User: What is the target, and where does the binder sit?

Expert: It is a tetratricopeptide repeat protein, possibly just one domain. The binder, a nanobody, sits against its helices. Every structure and outcome here is computed, with no experiment behind it.

User: Here are the sequences, numbered sequentially rather than by an antibody scheme.

Target: MSEFTAYAIDVASVNHEGVGTSIDGVLIDPNTLRPFINDEQAADRSMANGTPTDQVVIHMARGELALAGNLIAESRFEDPTNAHLRVLDTELTRLQGDFDRAINRLRKLVDEFSGTYYEPLMQHHLGMSFFAKGDYKAAVTRFRTALEQRQQMGSSQHLLNASAGCLRLAEERAQN

Starting nanobody: EVQLVESGGGLVQAGGSLRLSCVASGITSDLNSMAWYRQPPGNERDWVATIVGEKIAYADSVKGRFTVSRDNAKNTLYLQMNSLEPEDTATYYCWDLYDEIWGQGTLVTVSS

Computed backbone of the complex, before any changes:
């Protein structure tokens, strides 16, 4: 069973350059939760050696949203119910700025996967779309739910760090 | 509100045919990325077919017997099911892959 998540945010790697991910050469901007390239050579190696999902994220980080969309559509055609690809598709919608549509899609995914292994993934990304929309109180609720579920399931430390880090970022925004 | 409504299910004898319809209301996707799934009694949902743009793929168990088509003027997706077997008995669902919308399903029962 795959534990892949599109952006595993590692709070321990937070610095002035960004927040770390599971993909070499790609960081997350803590102000926008958007991926970006911090090391082009590392990203080139990740592109050459990575899965289609890794390649999609690298395209997103380069601002190549049309290429990311084409690869997602092809990958979903080959594996339509893949939970990670379905979430990644909503991430593309978020990056395109259609936050309400991303939120609506993710709510349906949360309902479909409720009580399953995949629900925390859906909750976490729902939080990211609320965050992008500037609805920080809703983002806090989603990130907290994801963190609690990941704690109950004994998820890996990097997944726990990702939800905890995003929760902290959203809490800071909600206070301002 | 956006909805998908399946119809055309029913009881049919083995070897028979049915055509299922999936009518979209309030959807702006033009049925570009759609799929058919089925859930046999007491089992998990199984993939039947996917259509994205002009590309169509079928599960091995239905290939050659089932055909997906689209009528954009009627905002309808079709599943033509031929040479039906008792193992095809299931509730059939259409799914909008992009907007994550499932229909309510239509029951197909194939008797011996």
């Amino acid at each position: 069973m795959s534990e892949f998540t599109a952006y595993a945010i590692d709070v321990a790697s937070v610095n002035h350059e960004g927040v770390g991910t599971s993909i070499d050469g790609v960081l997350i901007d803590p102000n926008t939760l958007r991926p970006f390239i911090n090391d082009e050579q590392a990203a080139d190696r990740s592109m050459a050696n990575g899965t289609p999902t890794d390649q999609v994220v690298i395209h997103m980080a380069r601002g190549e949203l049309a290429l990311a969309g084409n690869l997602i559509a092809e990958s979903r055609f080959e594996d339509p119910t893949n939970a990670h690809l379905r979430v990644l598709d909503t991430e593309l919608t978020r990056l395109q700025g259609d936050f309400d549509r991303a939120i609506n899609r993710l709510r349906k995914l949360v309902d479909e996967f409720s009580g399953t292994y995949y629900e925390p993934l859906m909750q976490h990304h729902l939080g990211m779309s609320f965050f992008a929309k500037g609805d920080y109180k809703a983002a806090v609720t989603r990130f907290r739910t994801a963190l609690e579920q990941r704690q109950q399931m004994g998820s890996s430390q990097h997944l726990l760090n990702a939800s905890a880090g995003c929760l902290r970022l959203a809490e800071e925004r909600a206070q301002n | 509100e956006v909805q998908l409504v399946e119809s055309g299910g029913g009881l049919v004898q083995a070897g028979g045919s049915l055509r299922l319809s999936c009518v979209a209301s309030g959807i702006t996707s033009d049925l570009n990325s759609m799929a058919w799934y089925r859930q046999p009694p007491g089992n998990e949902r199984d993939w039947v077919a996917t259509i994205v743009g002009e590309k169509i793929a079928y599960a091995d168990s239905v290939k050659g017997r089932f055909t997906v088509s689209r009528d954009n003027a009627k905002n309808t997706l079709y599943l033509q099911m031929n040479s039906l077997e008792p193992e095809d008995t299931a509730t059939y669902y259409c799914w909008d892959l992009y907007d994550e919308i499932w229909g309510q399903g239509t029951l197909v029962t194939v008797s011996s």

What holds them together?

Expert: The binder's CDR2 loop packs against target F77, while its CDR3 reaches a basic patch including target R76, R86, R101 and R105. We'll call the best design so far the parent.

User: The first design has K55->F, L97->T and I101->W. Binder K55 packs on target F77, L97's backbone hydrogen-bonds to target R76, and I101 grazes target K108. Is it an improvement over the parent?

Expert: No, it's a big predicted step backward. No reliable pose emerges, so the contacts can't show which edit is responsible.

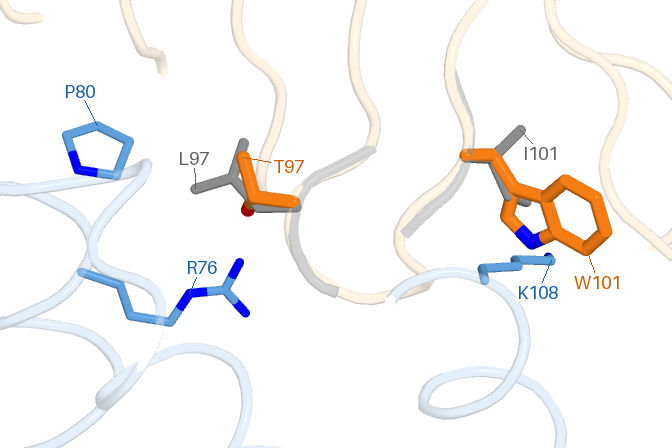
L97->T and I101->W overlaid on the parent's pose near target R76, P80 and K108, with old side chains gray, new ones orange and target residues blue. Here and below, any dashes link polar atoms that lie close in one sampled model; the description keeps to bonds found in a majority of the models.

User: Next come I56->T, Y98->T and D99->T. Binder I56 brushes target F77, Y98 lies against target R101 and R105, and D99 forms a salt bridge with R101. Before I order this, does it hurt binding?

Expert: Yes, predicted binding suffers badly, and the placement is uncertain. Threonine offers neither tyrosine's broad ring nor aspartate's charge, and either loss may matter.

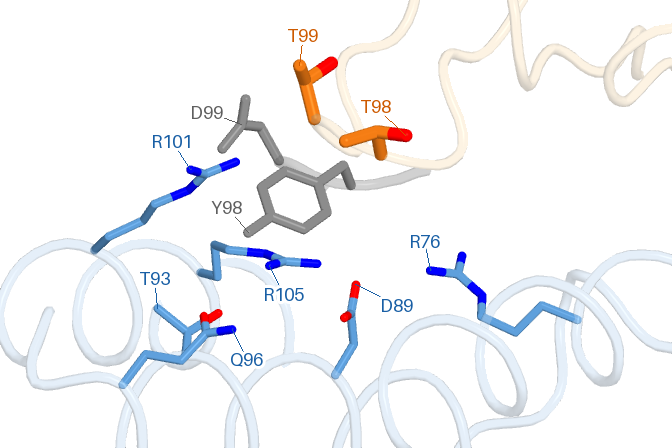
Y98->T and D99->T with target R76, D89, R101 and R105.

User: Binder K55 and A57, in CDR2, both touch target F77. Tell me if K55->R with A57->K compromises binding.

Expert: It doesn't; the prediction strengthens, and this becomes the parent. Both residues still touch F77, while R55 adds a salt bridge to target E74, and K57 pairs with target E78 and hydrogen-bonds to its backbone. Long basic side chains probably suit an aromatic ring flanked by acids.

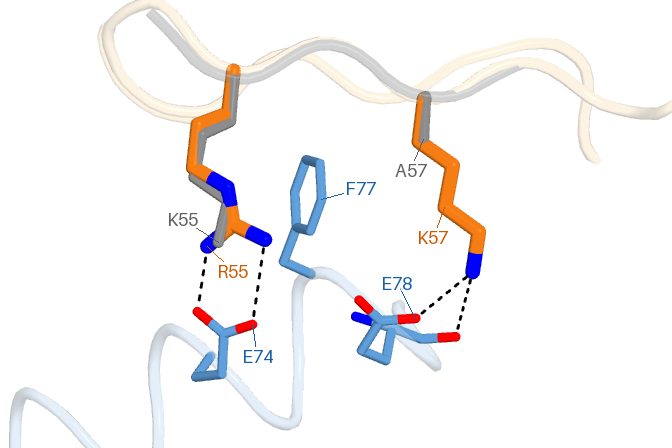
K55->R and A57->K beside target E74, F77 and E78.

User: Do I56->Y, K57->Y and E100->W improve complementarity? Binder I56 skims target F77, K57 pairs with target E78, and E100 bridges target R76 and R86.

Expert: No, modelled binding worsens sharply, with no dependable pose. Replacing charged residues with rings likely costs salt bridges at both ends of the site.

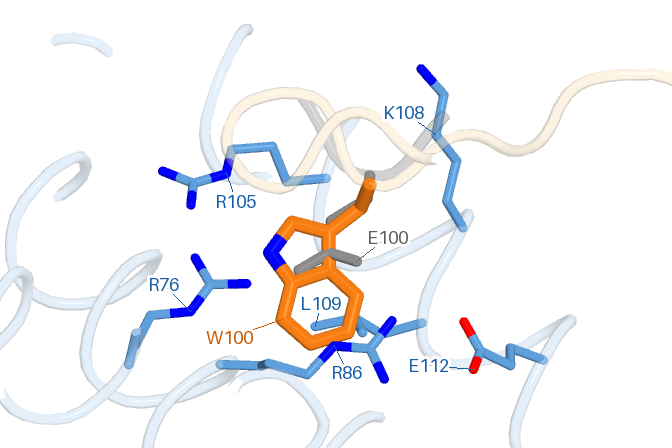
E100->W overlaid on the parent's pose among target R76, R86, R105 and E112.

User: Judge S29->A with V52->I. Binder S29, in CDR1, has no lasting target contact, and V52 rests on target F77. Does binding drop?

Expert: No, it's predicted to hold steady, so the parent stays. A29 remains uninvolved, I52 rests on F77 as valine did, and binder I101 now packs on target K108. The conservative swap at 52 seems tolerated.

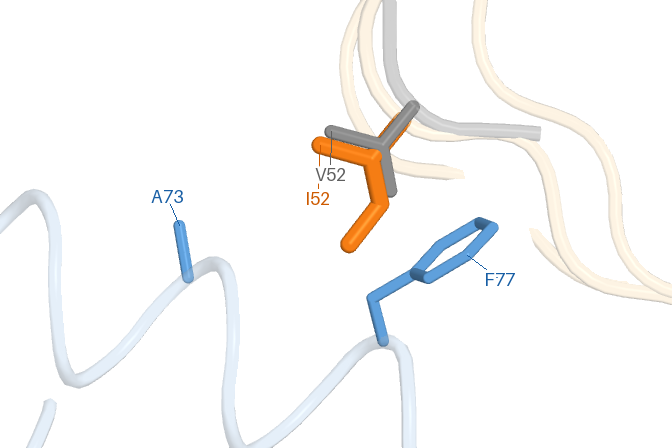
V52->I beside target A73 and F77.

User: Are V52->F, R55->K and Y98->W an improvement? Binder V52 touches target F77, R55 pairs with target E74, and Y98 packs on target R101 and R105.

Expert: No, that's a predicted step backward. F52 adds contact with target A73, but K55 loses the E74 salt bridge. W98 packs on target D89 instead, with backbone hydrogen bonds to R101 and R105. The larger rings apparently don't repay what is lost.

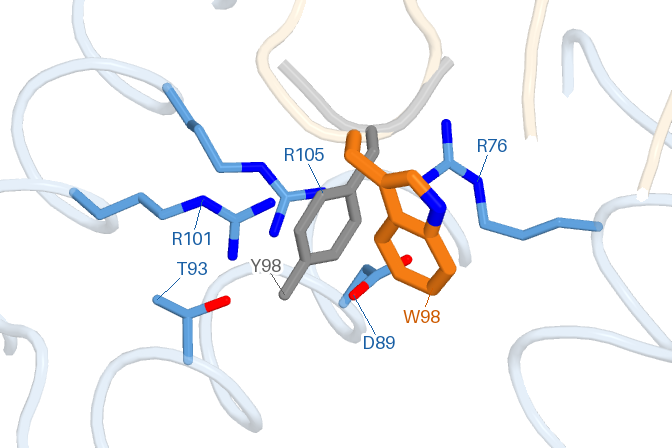
Y98->W with target R76, D89, R101 and R105.

User: Consider Y98->R, D99->E and E100->V. Binder Y98 contacts target R101 and R105, D99 pairs with R101, and E100 with target R76 and R86. Would ordering these cost me binding?

Expert: Yes, the predicted loss is large, and no pose is trustworthy. Removing E100's charge from a basic patch is a plausible cause, but the edits can't be judged separately.

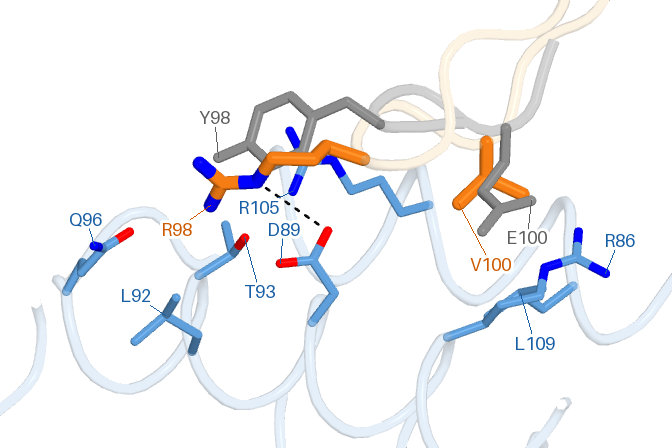
Y98->R and E100->V with target R86, D89, Q96 and R105.

User: Tell me if K57->Y, L97->W and Y98->W compromise binding. Binder K57 pairs with target E78, L97's backbone bonds to target R76, and Y98 leans on target R101 and R105.

Expert: Yes, severely in the model, which finds no convincing placement. The K57 charge is gone, and adjacent tryptophans may crowd CDR3.

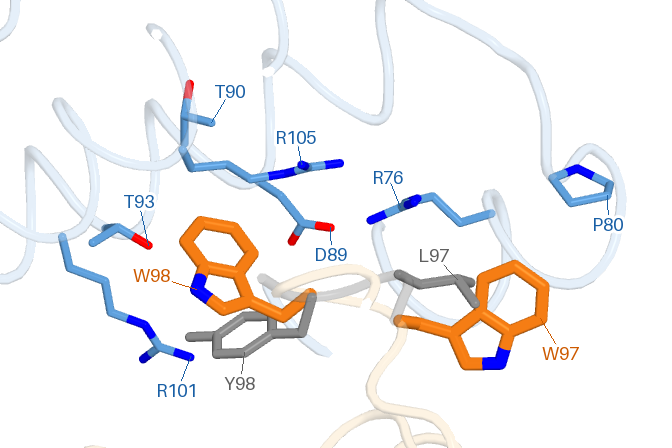
L97->W and Y98->W with target R76, D89, R101 and R105.

User: Binder D99 pairs with target R101 and bonds through its backbone to target K108, which I101 just reaches. Do D99->F and I101->F improve the fit?

Expert: No, computed binding worsens. F101 packs on K108, but F99 only brushes target R101, R105 and K108. The added packing probably can't replace the aspartate's salt bridge.

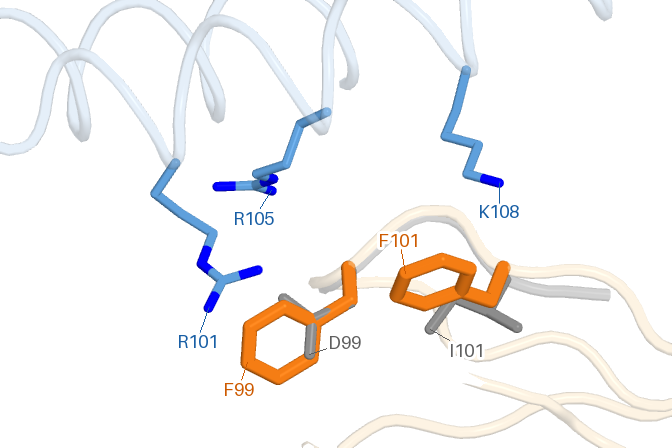
D99->F and I101->F near target R101, R105 and K108.

User: Judge V52->E, K57->S and L97->G. Binder V52 and K57 touch target F77, K57 also pairs with target E78, and L97's backbone bonds to target R76. Does binding drop?

Expert: Yes, the prediction drops steeply, and the pose shifts. E52 packs on target A73 and F77, but S57 loses contact and G97 hardly reaches R76. Binder I27 and D96 pick up target R101, while binder Y37, T50 and W95 lose packing contacts. Shortening residues 57 and 97 may remove supports for the original pose.

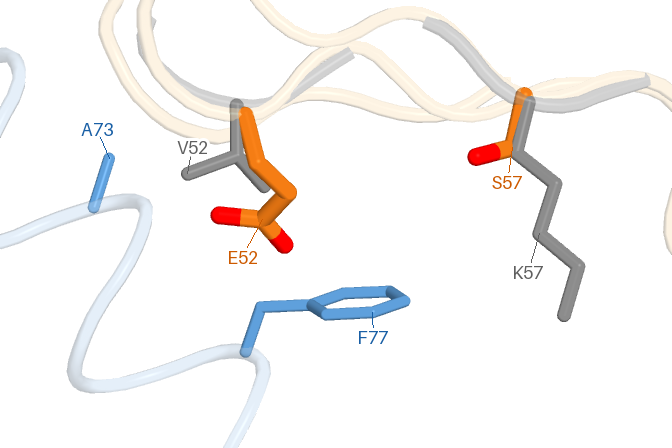
V52->E and K57->S near target A73 and F77, with the parent overlaid on the new pose.

User: Is the design with R55->L, K57->L and I101->F an improvement? Binder R55 and K57 flank target F77 and pair with target E74 and E78; I101 grazes target K108.

Expert: No, it's a major predicted setback, without a credible pose. Leucine could cover a ring but can't pair with acids, suggesting that hydrophobicity alone is insufficient here.

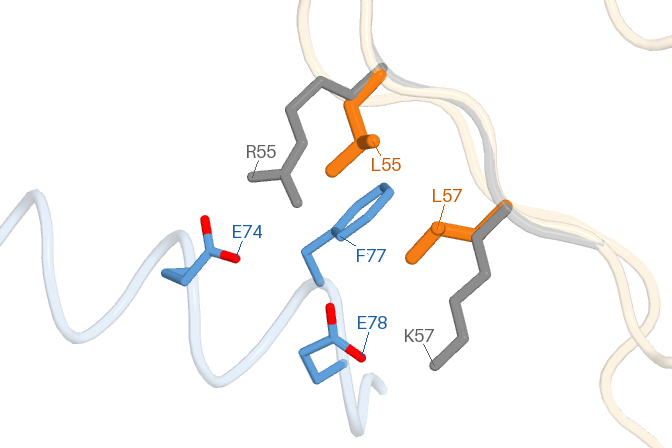
R55->L and K57->L overlaid on the parent's pose by target E74, F77 and E78.

User: Now A35->Y, I56->D and Y98->R. Binder A35, in CDR1, makes no stable target contact, I56 brushes target F77, and Y98 packs on target R101 and R105. Before I order, do they hurt binding?

Expert: No, they're predicted to help greatly, making this the parent. Y35 packs on F77, while D56 has no steady contact. R98 forms a salt bridge with target D89, packs on target L92 and hydrogen-bonds to target T93 and Q96, despite the like charge of nearby R101.

The pose shifts: binder W47 meets F77 and N32 bonds to target N70, while binder R55 leaves F77 and Y37 leaves target T81. Both the new ring and arginine's reach plausibly contribute. Y98->R fared poorly alongside D99->E and E100->V, so its value seems to depend on context.

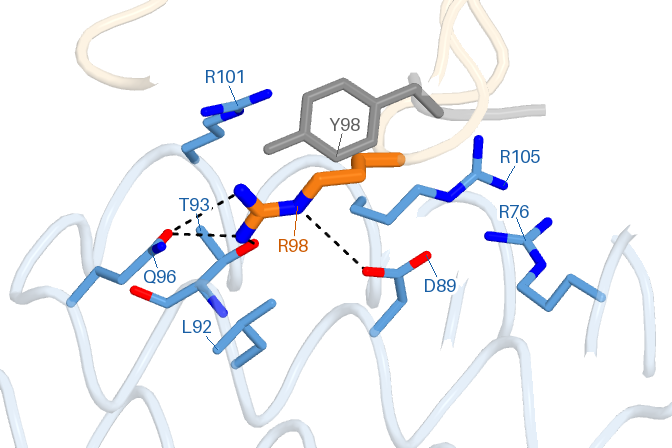
Y98->R among target D89, L92, T93, Q96 and R101.

User: Binder L97 now packs on target A73 and R76, and D99 pairs with target R101. Tell me if L97->E with D99->E compromises binding.

Expert: Yes, predicted binding is heavily compromised, and no pose is reliable. Matching charge evidently isn't enough: E97 may lose hydrophobic packing, or E99 may be too long.

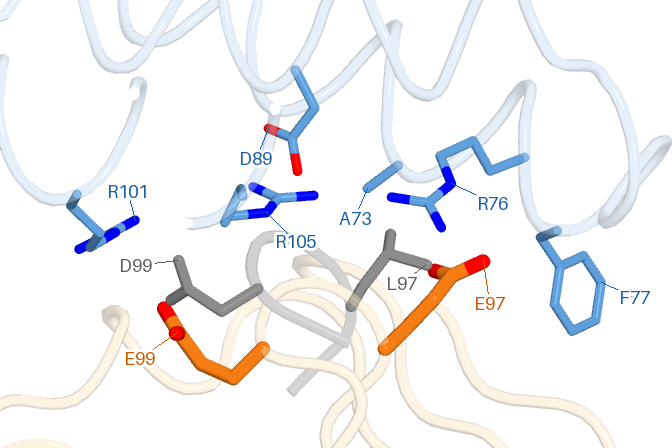
L97->E and D99->E with target A73, R76, R101 and R105.

User: Do V52->I, G53->D and I101->V improve complementarity? Binder V52 touches target A73, E74 and F77, G53 skims target N70 and A73, and I101 skims target K108.

Expert: Yes, modelled binding improves, and all three edits carry forward. D53 packs on N70 and hydrogen-bonds to it, I52 keeps A73 and E74, and V101 has no steady contact. Binder K57 trades target E78 for E74. V52->I was in a neutral design earlier, so D53 is a plausible contributor, though it isn't tested alone.

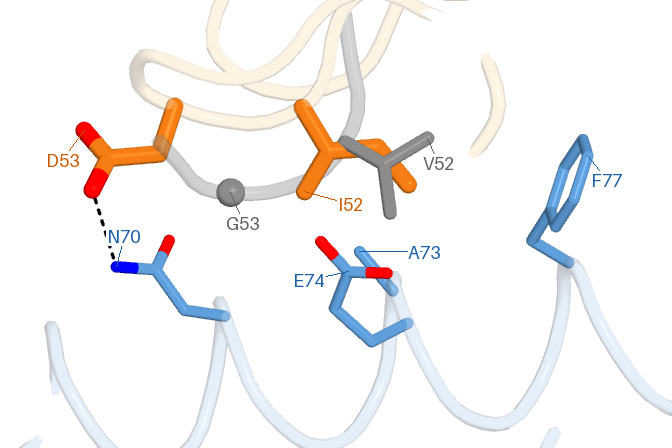
V52->I and G53->D beside target N70, A73, E74 and F77.

User: Judge N32->G with D99->F. Binder N32 hydrogen-bonds to target N70, and D99 pairs with target R101. Does binding drop?

Expert: Yes, it's expected to fall sharply, with the placement unresolved. Each edit removes a polar partner, and both losses may count.

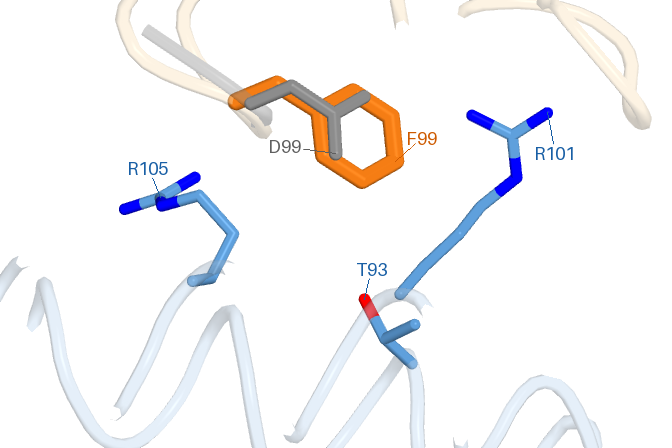
D99->F near target T93, R101 and R105.

User: Are D53->L, K57->R and W95->E an improvement? Binder D53 bonds to target N70, K57 contacts target E74 and F77, and W95 grazes target R76.

Expert: No, they're a long step backward in the prediction. L53 touches N70 without the hydrogen bond, R57 keeps E74 but leaves F77, and E95 makes no lasting contact. Binder N32 loses N70, and Y35 and T50 lose F77. A new salt bridge from binder D96 to target R101 apparently can't offset this loosening.

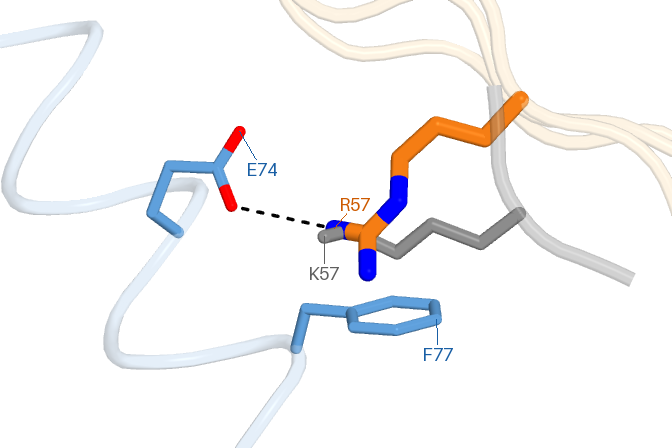
K57->R beside target E74 and F77.

User: Take S33->R, L97->Y and E100->A. Binder S33 brushes target A73, L97 packs on A73 and target R76, and E100 bridges target R76, R86 and R105. If I order these, does binding suffer?

Expert: Yes, greatly by prediction, and no believable pose forms. Alanine can't balance that arginine cluster, and the larger residues may add crowding.

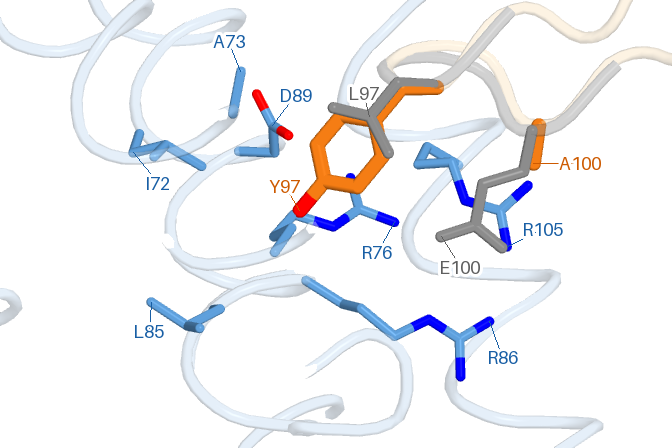
L97->Y and E100->A overlaid on the parent's pose by target A73, R76, R86 and R105.

User: Tell me if K57->S and L97->W compromise binding. Binder K57 contacts target E74 and F77, and L97 sits against target A73 and R76.

Expert: Yes, computed binding is far weaker, with no settled pose. Serine lacks lysine's reach and charge, and tryptophan may not fit leucine's space.

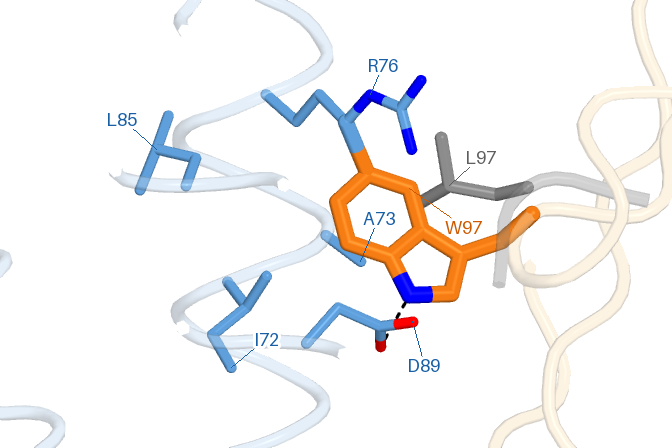
L97->W near target I72, A73, R76 and D89.

User: Which design is best overall?

Expert: The one carrying A35->Y, V52->I, G53->D, K55->R, I56->D, A57->K, Y98->R and I101->V. Its modelled interface is confident, and it's predicted to bind far better than the start.

Final nanobody: EVQLVESGGGLVQAGGSLRLSCVASGITSDLNSMYWYRQPPGNERDWVATIIDERDKYADSVKGRFTVSRDNAKNTLYLQMNSLEPEDTATYYCWDLRDEVWGQGTLVTVSS

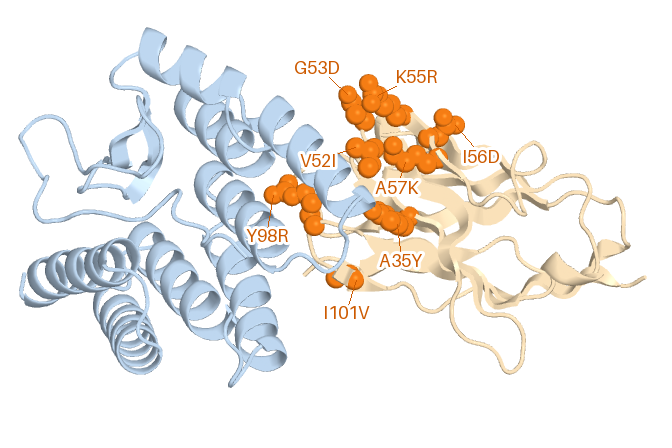
The final complex, target pale blue and binder pale orange, with side chains that differ from the start as orange spheres.

User: What does this target want from a binder?

Expert: The predictions favor surrounding target F77 with binder Y35, W47, T50 and K57, whose positive tip also reaches target E74. Target N70 suits hydrogen-bonding side chains at binder 32 and 53, and target A73 suits mid-sized hydrophobic ones at 52 and 97.

In CDR3, they favor arginine at 98 for target D89, T93 and Q96, aspartate at 99 for target R101, and glutamate at 100 for target R76, R86 and R105.

They disfavor trading those charges for hydrophobic bulk, or replacing binder K57, L97, D99 or E100. Every design changing one of those fares worse, though always with other edits alongside, so each position's role remains an inference.